# Substitutions in a nanobody designed against ribosomal protein S9

Target, 30S ribosomal protein S9 from the Patescibacteria group: MPVKKQKKETVKKYYEAVGRRKTVTARARVMLGVKKEEITVNGRAFSEYFKSKEQLAIVRSPFVKTGITEFSVTLKVMGGGLQAQAVASRHAISRALVIAQPELKTILKTVDFLTRDPRKKERKKPGLKGARRAPQWSKR

Starting binder, a 116-residue nanobody (VHH): EVQLVESGGGLVQAGGSLRLSCAASGSNVRFNGAGWYRQAPGKQRVVVASIDDDGKAEYSNSVKGRFTISRDNAKNTVYLQMNSLKPEDTAVYYCWLIKNRDDMYWGQGTQVTVSS

The predicted pose of the binder on its target:
Amino acid sequence: MPVKKQKKETVKKYYEAVGRRKTVTARARVMLGVKKEEITVNGRAFSEYFKSKEQLAIVRSPFVKTGITEFSVTLKVMGGGLQAQAVASRHAISRALVIAQPELKTILKTVDFLTRDPRKKERKKPGLKGARRAPQWSKR
Amino acid sequence: EVQLVESGGGLVQAGGSLRLSCAASGSNVRFNGAGWYRQAPGKQRVVVASIDDDGKAEYSNSVKGRFTISRDNAKNTVYLQMNSLKPEDTAVYYCWLIKNRDDMYWGQGTQVTVSS
Repeated sequence: MPVKKQKKETVKKYYEAVGRRKTVTARARVMLGVKKEEITVNGRAFSEYFKSKEQLAIVRSPFVKTGITEFSVTLKVMGGGLQAQAVASRHAISRALVIAQPELKTILKTVDFLTRDPRKKERKKPGLKGARRAPQWSKR
Repeated sequence: EVQLVESGGGLVQAGGSLRLSCAASGSNVRFNGAGWYRQAPGKQRVVVASIDDDGKAEYSNSVKGRFTISRDNAKNTVYLQMNSLKPEDTAVYYCWLIKNRDDMYWGQGTQVTVSS
């Protein structure tokens, strides 16, 4: 019956949000006010997980844009390639930051970090609609 | 290229007012968003106010009702009117401007000190 009440580990409050890019999902748990600037991805250091300087910058950019320097982030990412995972992580972190401090919404919205590009069609056109002229490209 | 210059900081007694200005210079300056951070001694930088290209403002709870952000697009200037100042408002105040997604600029900071 009464489970032994474990004293909870003293954990600073974290803010959680999900981000997406294409088919990729990222879940971010962000703690603020932590002196160590640390990001982990799927249990690994983010600099071991993301190797490209561009991808590392993408993941850090919400903190750069908001000027927050004291944070710890745990990311769980699924699907897609590393570039899309970095973008999904940026989306997740940005949404978590707005939950933590709603006044950050304007800056993150203005730099476009709060929108997952919903259904937008990347200009991959199926311009095949007009291609009815050409045999549907492969036959169709 | 955009350069930002803050002004209007200084020493003021509690209950007093200050008006900070942030003037942007450079060719073809337009911005989609602007705002102010502050950083108190020993603390991390926090956003206190922001304003978008439609003039809609947002404030942190600690300054809401006391501070007013505004922009003058003809002068490329952003203002922060700070009323009913408290010692807790003592900090270096930095302005920021976002011209577009990849172009964000920061000021050098201006000191505000509120004595009790």

Residues are numbered sequentially along each chain, not by an antibody scheme. The site comprises a helical stretch of the target from Pro102 to Val111, the adjoining Asp112, and a second segment from Lys65 to Glu70. The starting binder meets the helical stretch with CDR2, CDR3 and framework residues, while its Tyr37 and Gln44 hydrogen-bond to the backbone of the second segment.

All structures are predicted, and each effect comes from comparing computed interfaces, not from measurement. Every variant is built on and compared with the current lead, initially the starting binder.

## Arginine in place of Asn32, asparagine in place of Asp52

Binder Asn32 in CDR1 grazes target Thr110, and Asp52 in CDR2 lightly touches target Thr106 and Lys109. Predicted affinity after both substitutions is essentially unchanged, and neither is kept. The variant has no reliable pose, so its contacts cannot be read.

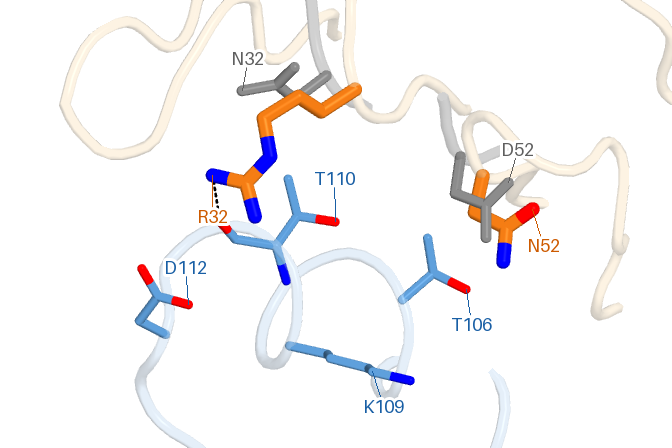
Arginine at 32 and asparagine at 52 near target Thr106, Lys109, Thr110 and Asp112, with old side chains gray, new ones orange and target residues blue. Throughout, dashed lines are the polar contacts of just the one model drawn; the discussion ignores those that don't recur across predictions.

## Arginine in place of Ser50, threonine in place of Ile51

In CDR2, Ser50 hydrogen-bonds to and rests against target Thr106, which Ile51 only brushes. Once both substitutions are made, the binder is expected to grip more loosely than the current lead, and they are dropped. No dependable pose emerges. Arginine may be too large for the serine's place, although the threonine could also contribute.

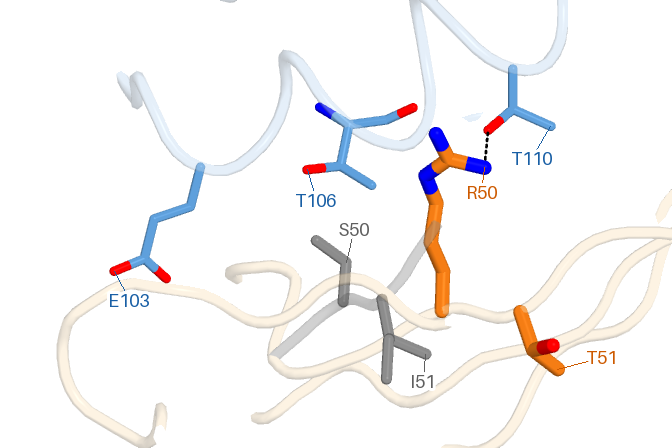
Arginine at 50 and threonine at 51, with target Glu103, Thr106 and Thr110.

## Leucine in place of Arg101

Arg101 in CDR3 lies against target Val111 and Asp112, close to the like charge of target Arg90. The computed effect on binding is detrimental, and arginine stays. The pose is uncertain, but a long, positive side chain may gain more beside Asp112 than it loses near Arg90.

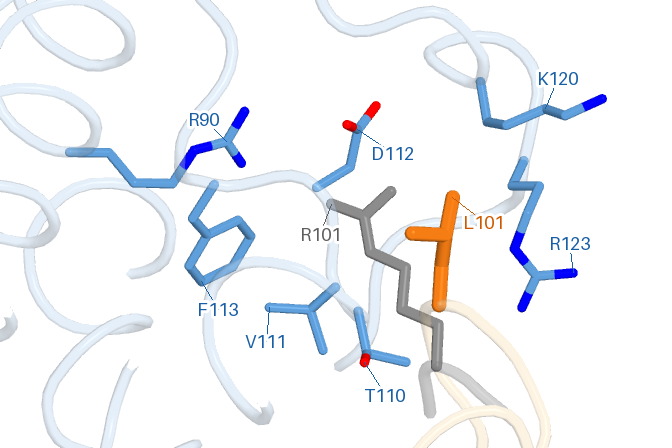
Leucine at 101, with target Arg90, Val111, Asp112 and surrounding residues.

## Arginine in place of Ser50, lysine in place of Arg101

Ser50 supplies the hydrogen bond to target Thr106, and Arg101 contacts target Val111 and Asp112. This variant is predicted to bind less tightly than the current lead and is set aside. Its placement is unresolved. Lysine preserves the charge at 101, so crowding at 50 is a plausible cause, though not an isolated one.

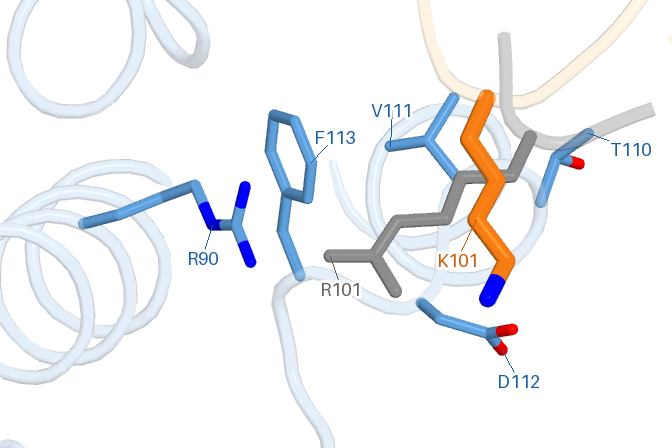
Lysine at 101, with target Arg90 and Thr110 to Phe113.

## Aspartate in place of Ile51

Binder Ile51 has only marginal contact with target Thr106. The modelled consequence for complex formation is a loss, and isoleucine is retained. No trustworthy pose is available to explain it. This residue usually points into a nanobody's core, where a charge could disturb the support for CDR2.

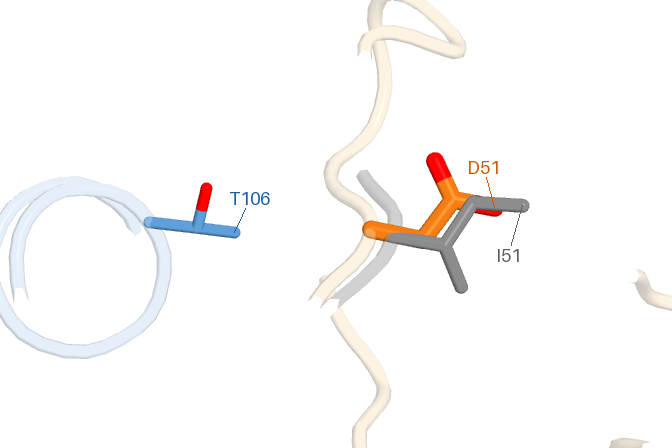
Aspartate at 51 near target Thr106, with the variant laid onto the earlier design's pose.

## Methionine in place of Ile98, lysine in place of Arg101

Ile98 in CDR3 sits against target Ile107, Thr110 and Val111, while Arg101 covers target Val111 and Asp112. The substitutions together reduce predicted affinity and are not adopted. Both are chemically conservative, and without a credible pose the loss cannot be assigned to either.

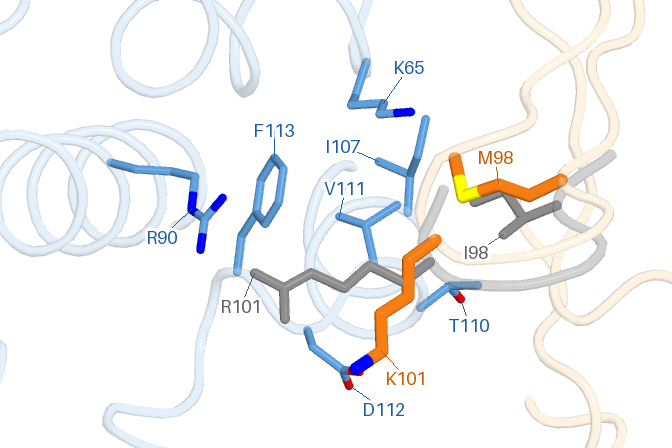
Methionine at 98 and lysine at 101, with target residues including Ile107, Thr110, Val111 and Asp112.

## Alanine in place of Ile51, threonine in place of Ile98

Ile51 skims target Thr106, and Ile98 covers the largely nonpolar patch of target Ile107, Thr110 and Val111. Predicted affinity after these substitutions is reduced, so the lead stands. The model cannot place the variant with confidence. Both changes remove hydrophobic bulk, which might weaken the fold, the interface or both.

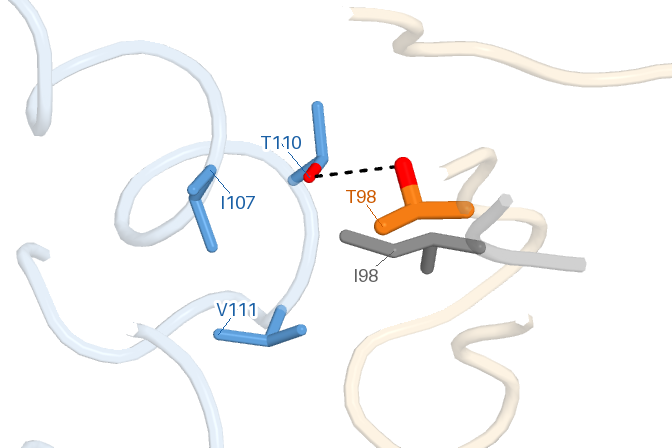
Threonine at 98, with target Ile107, Thr110 and Val111.

## Tyrosine in place of Ser50

Ser50 holds its small hydroxyl group directly against target Thr106. With tyrosine there, the binder is expected to hold the target more loosely than the current lead, and serine stays. The pose is again indeterminate. Tyrosine also has a hydroxyl, but on a ring that probably does not fit so near the helix.

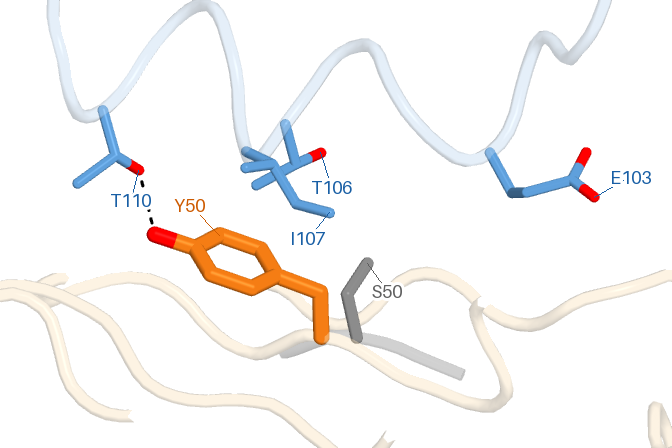
Tyrosine at 50, with target Glu103, Thr106, Ile107 and Thr110.

## Proline in place of Ile98

Ile98 contacts target Ile107, Thr110 and Val111. The computed effect of proline on binding is about neutral, and it is not carried forward.

Pro98 keeps only the Thr110 contact. Elsewhere, binder Tyr37 gains packing against target Ile107, Trp96 gains it against target Thr110, and the backbone of binder Asp102 hydrogen-bonds to target Lys65. Arg101 leaves both target Val111 and the repulsive Arg90. These adjustments appear to offset the lost packing.

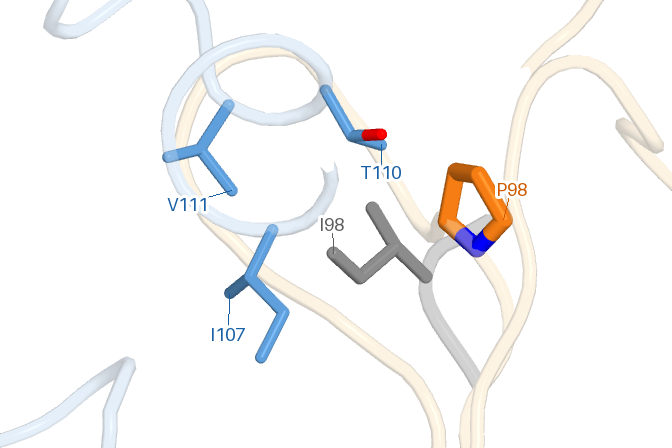
Proline at 98, with target Ile107, Thr110 and Val111.

## Tyrosine in place of Glu58, methionine in place of Ile98

Glu58 in CDR2 makes only glancing contact with target Pro102, Glu103, Lys105 and Thr106, while Ile98 lies on target Ile107, Thr110 and Val111. The variant is predicted to bind more tightly and becomes the current lead.

Tyr58 packs against target Glu103, Lys105 and Thr106, Met98 keeps the isoleucine's partners, and binder Asp54 gains a salt bridge to target Lys109. The ring plausibly covers more of the helix while removing a negative charge near Glu103, but the separate contributions are not established.

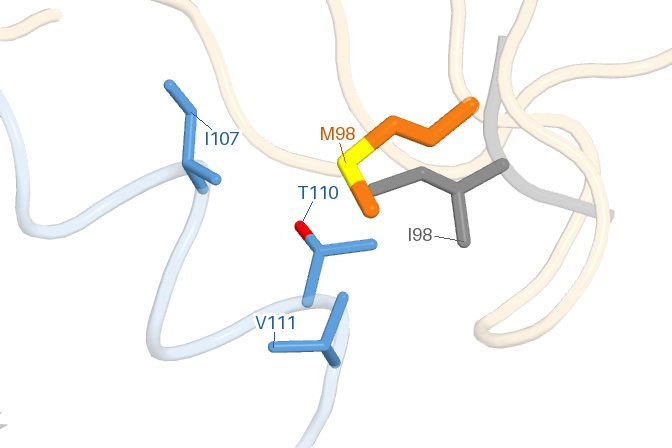
Methionine at 98, with target Ile107, Thr110 and Val111.

## Alanine in place of Met98, proline in place of Arg101

Met98 spans target Ile107, Thr110 and Val111, and Arg101 rests on target Val111 near Arg90. The modelled consequence for complex formation is a large loss, and the pair is rejected. No convincing pose remains. Shortening both side chains probably strips much of the CDR3 packing, and proline may also distort the loop.

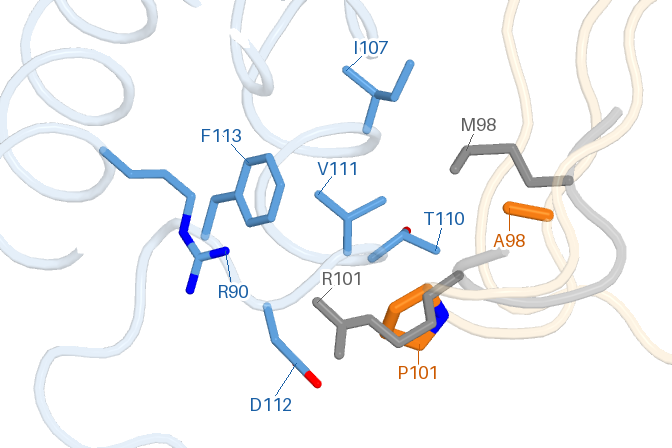
Alanine at 98 and proline at 101, with target Arg90, Ile107 and Thr110 to Phe113.

## Lysine in place of Asn32

Binder Asn32 sits at the edge of the interface, just reaching target Thr110. The substitution enhances predicted affinity, and this variant becomes the current lead. Lys32 touches Thr110 just as lightly, so the contacts do not explain the gain. Arginine here, paired with asparagine at 52, gives no comparable benefit, which leaves positive charge unproven as the cause.

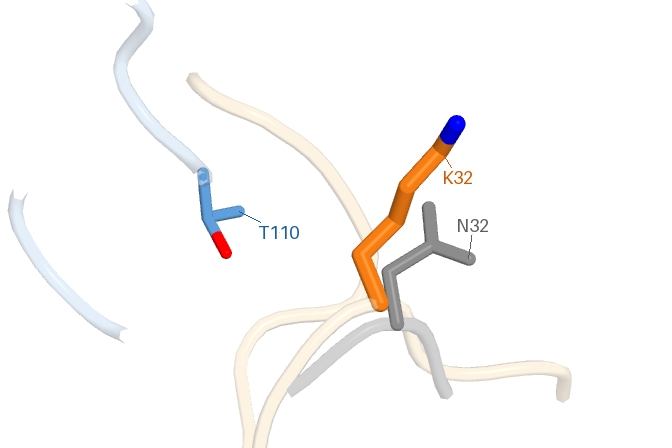
Lysine at 32 near target Thr110, with the old binder laid onto the new pose.

## Histidine in place of Ser50

In the current lead, Ser50 hydrogen-bonds to the backbone of target Glu103 as well as to Thr106, against which it also packs. Predicted affinity with histidine is sharply reduced, and serine is kept. The pose cannot be trusted, but the result agrees with those for arginine and tyrosine: this position seems to have room only for a small side chain.

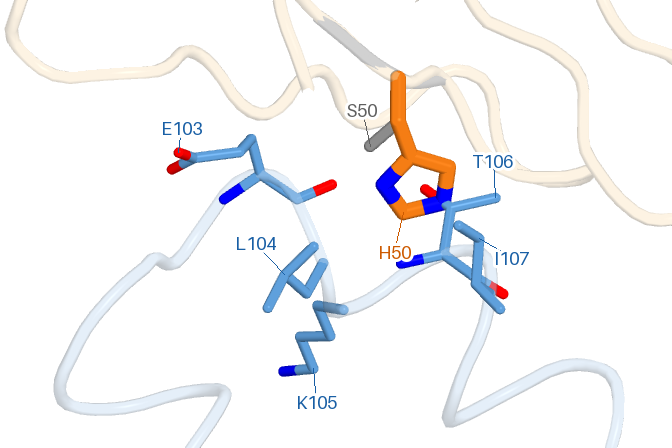
Histidine at 50 beside target Glu103 to Ile107, with the variant laid onto the earlier design's pose.

## Tyrosine in place of Asn100

Asn100 in CDR3 makes only faint contact with target Thr110. Once tyrosine is introduced, the binder is expected to grip far more loosely than the current lead, so asparagine remains. The variant has no well-defined pose, and the faint original contact does not account for so large a loss. Asparagine may instead help shape the loop.

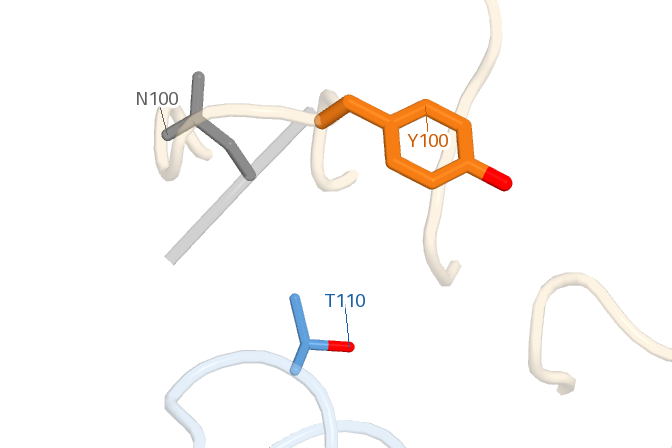
Tyrosine at 100 near target Thr110, with the variant laid onto the earlier design's pose.

## Arginine in place of Trp96, lysine in place of Arg101

Trp96 in CDR3 lies against target Thr106 and Ile107. Arg101 now packs on target Val111, hydrogen-bonds to its backbone and forms a salt bridge with target Asp112. The computed effect on binding is favorable, and the variant becomes the current lead.

The pose shifts. Arg96 only grazes target Lys65 and Ile107, and Lys101 retains just the Val111 packing. Binder Met98 gains contact with target Thr106 and Met104 with target Thr110, while Gln44 loses its packing against target Glu70. Removing the bulky tryptophan may let the methionines settle against the helix. Lysine at 101 also appears in earlier pairs predicted to bind more weakly, so the benefit is best assigned to this combination.

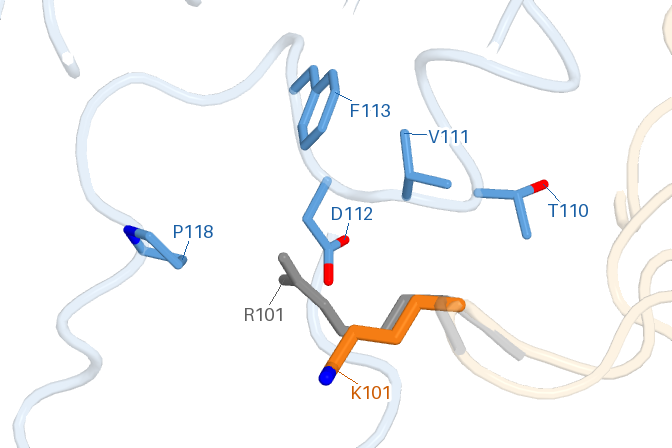
Lysine at 101, with target Thr110 to Phe113 and Pro118.

## Alanine in place of Met98

Met98 now stretches across target Thr106, Ile107 and Thr110. The alanine variant is predicted to bind less tightly than the current lead and is discarded.

Ala98 reaches only Thr110, and binder Met104 loses its own contact with that residue. Arg96 gains a hydrogen bond to the backbone of target Lys65 and packing against target Ile107, apparently too little to compensate. Methionine's reach seems to matter in this pose, although proline is tolerated in the starting binder, where neighboring residues adjust.

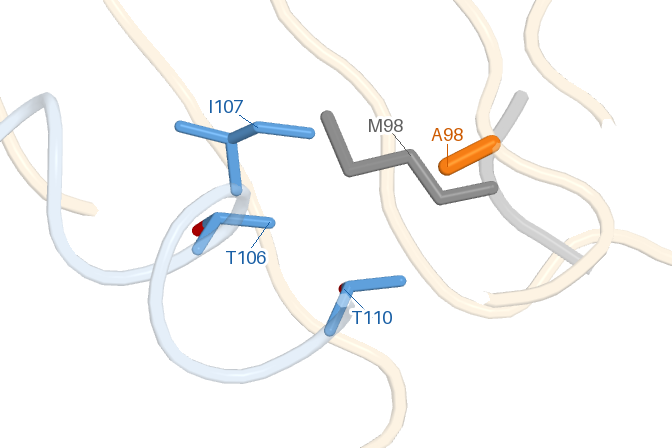
Alanine at 98, with target Thr106, Ile107 and Thr110.

## Phenylalanine in place of Tyr58, glutamate in place of Tyr59

Tyr58 rests on target Pro102, Glu103 and Lys105, and its CDR2 neighbor Tyr59 brushes target Glu103. The modelled consequence for complex formation is a loss, and both tyrosines stay.

Phe58 and Glu59 keep the same partners. Binder Gln44 even gains a hydrogen bond to the backbone of target Thr69 and packing against Glu70, and Arg96 bonds to the backbone of target Lys65. The contacts therefore do not explain the loss. Repulsion between Glu59 and target Glu103 is one possibility, and the missing hydroxyl at 58 is another.

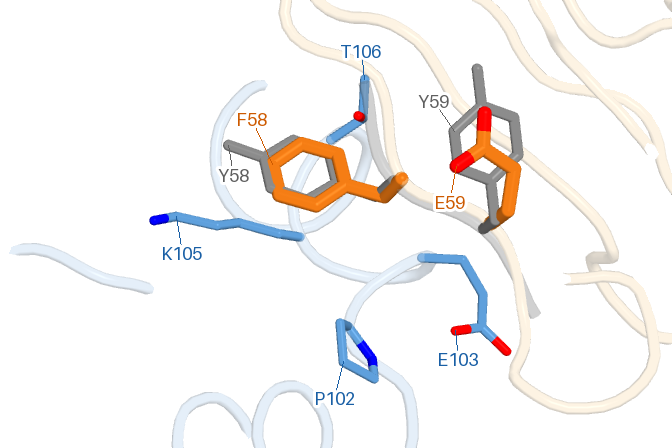
Phenylalanine at 58 and glutamate at 59, with target Pro102, Glu103, Lys105 and Thr106.

## Alanine in place of Asp53, valine in place of Arg96

Asp53 in CDR2 forms a salt bridge with target Lys109, and Arg96 lightly touches target Lys65 and Ile107. The substitutions greatly reduce predicted affinity and are not kept.

Neither new residue maintains contact with the target, and the pose shifts. Binder Met104 comes away from target Ile107 and Thr110, while Tyr37 gains contacts with target Thr66 and Ile107, including a hydrogen bond to the Thr66 backbone. Losing the salt bridge is a likely contributor, but its effect cannot be separated from that of valine.

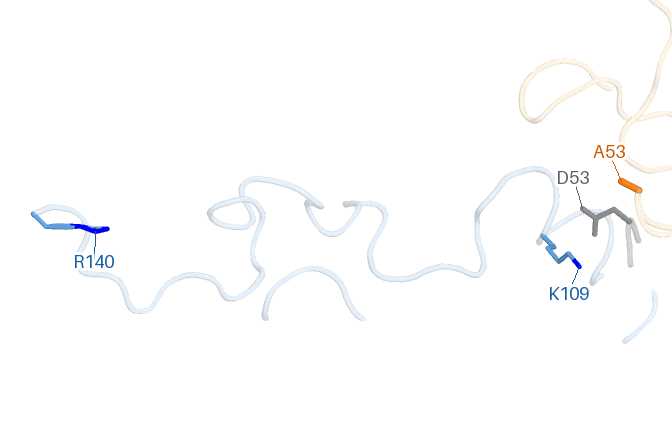
Alanine at 53, with target Lys109 and Arg140.

## The final design

The best design overall is the lead obtained with arginine in place of Trp96 and lysine in place of Arg101, which also carries Lys32, Tyr58 and Met98. It is predicted to bind far more tightly than the starting binder, with moderate confidence in the modelled interface.

Final sequence: EVQLVESGGGLVQAGGSLRLSCAASGSNVRFKGAGWYRQAPGKQRVVVASIDDDGKAYYSNSVKGRFTISRDNAKNTVYLQMNSLKPEDTAVYYCRLMKNKDDMYWGQGTQVTVSS

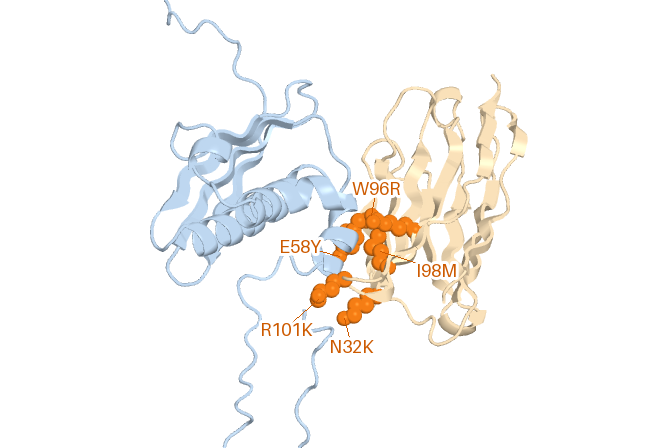
The whole final complex, with the target pale blue, the binder pale orange and side chains that differ from the start as orange spheres.

## What the target wants from a binder

The predictions favor close coverage of the target helix from Pro102 to Val111. Binder position 50 needs a small polar side chain, with serine hydrogen-bonding to target Thr106 and the Glu103 backbone. Tyrosine suits position 58, against target Pro102, Glu103 and Lys105, while binder Asp52 and Asp53 pair with target Lys109. Long, flexible, nonpolar side chains at binder positions 98 and 104 cover target Ile107 and Thr110, and a long basic residue at 101 rests on target Val111. In the framework, Val47 and Ser60 pack near target Glu103, and Gln44 hydrogen-bonds to target Thr69. Lysine at 32 is favored for unclear reasons, and arginine at 96 is supported only together with Lys101.

The predictions argue against bulk at binder position 50, aspartate at 51, alanine at 98, tyrosine at 100 and leucine at 101. On the weaker evidence of paired substitutions, they also discourage removing the charge at 53 or adding a negative charge at 59.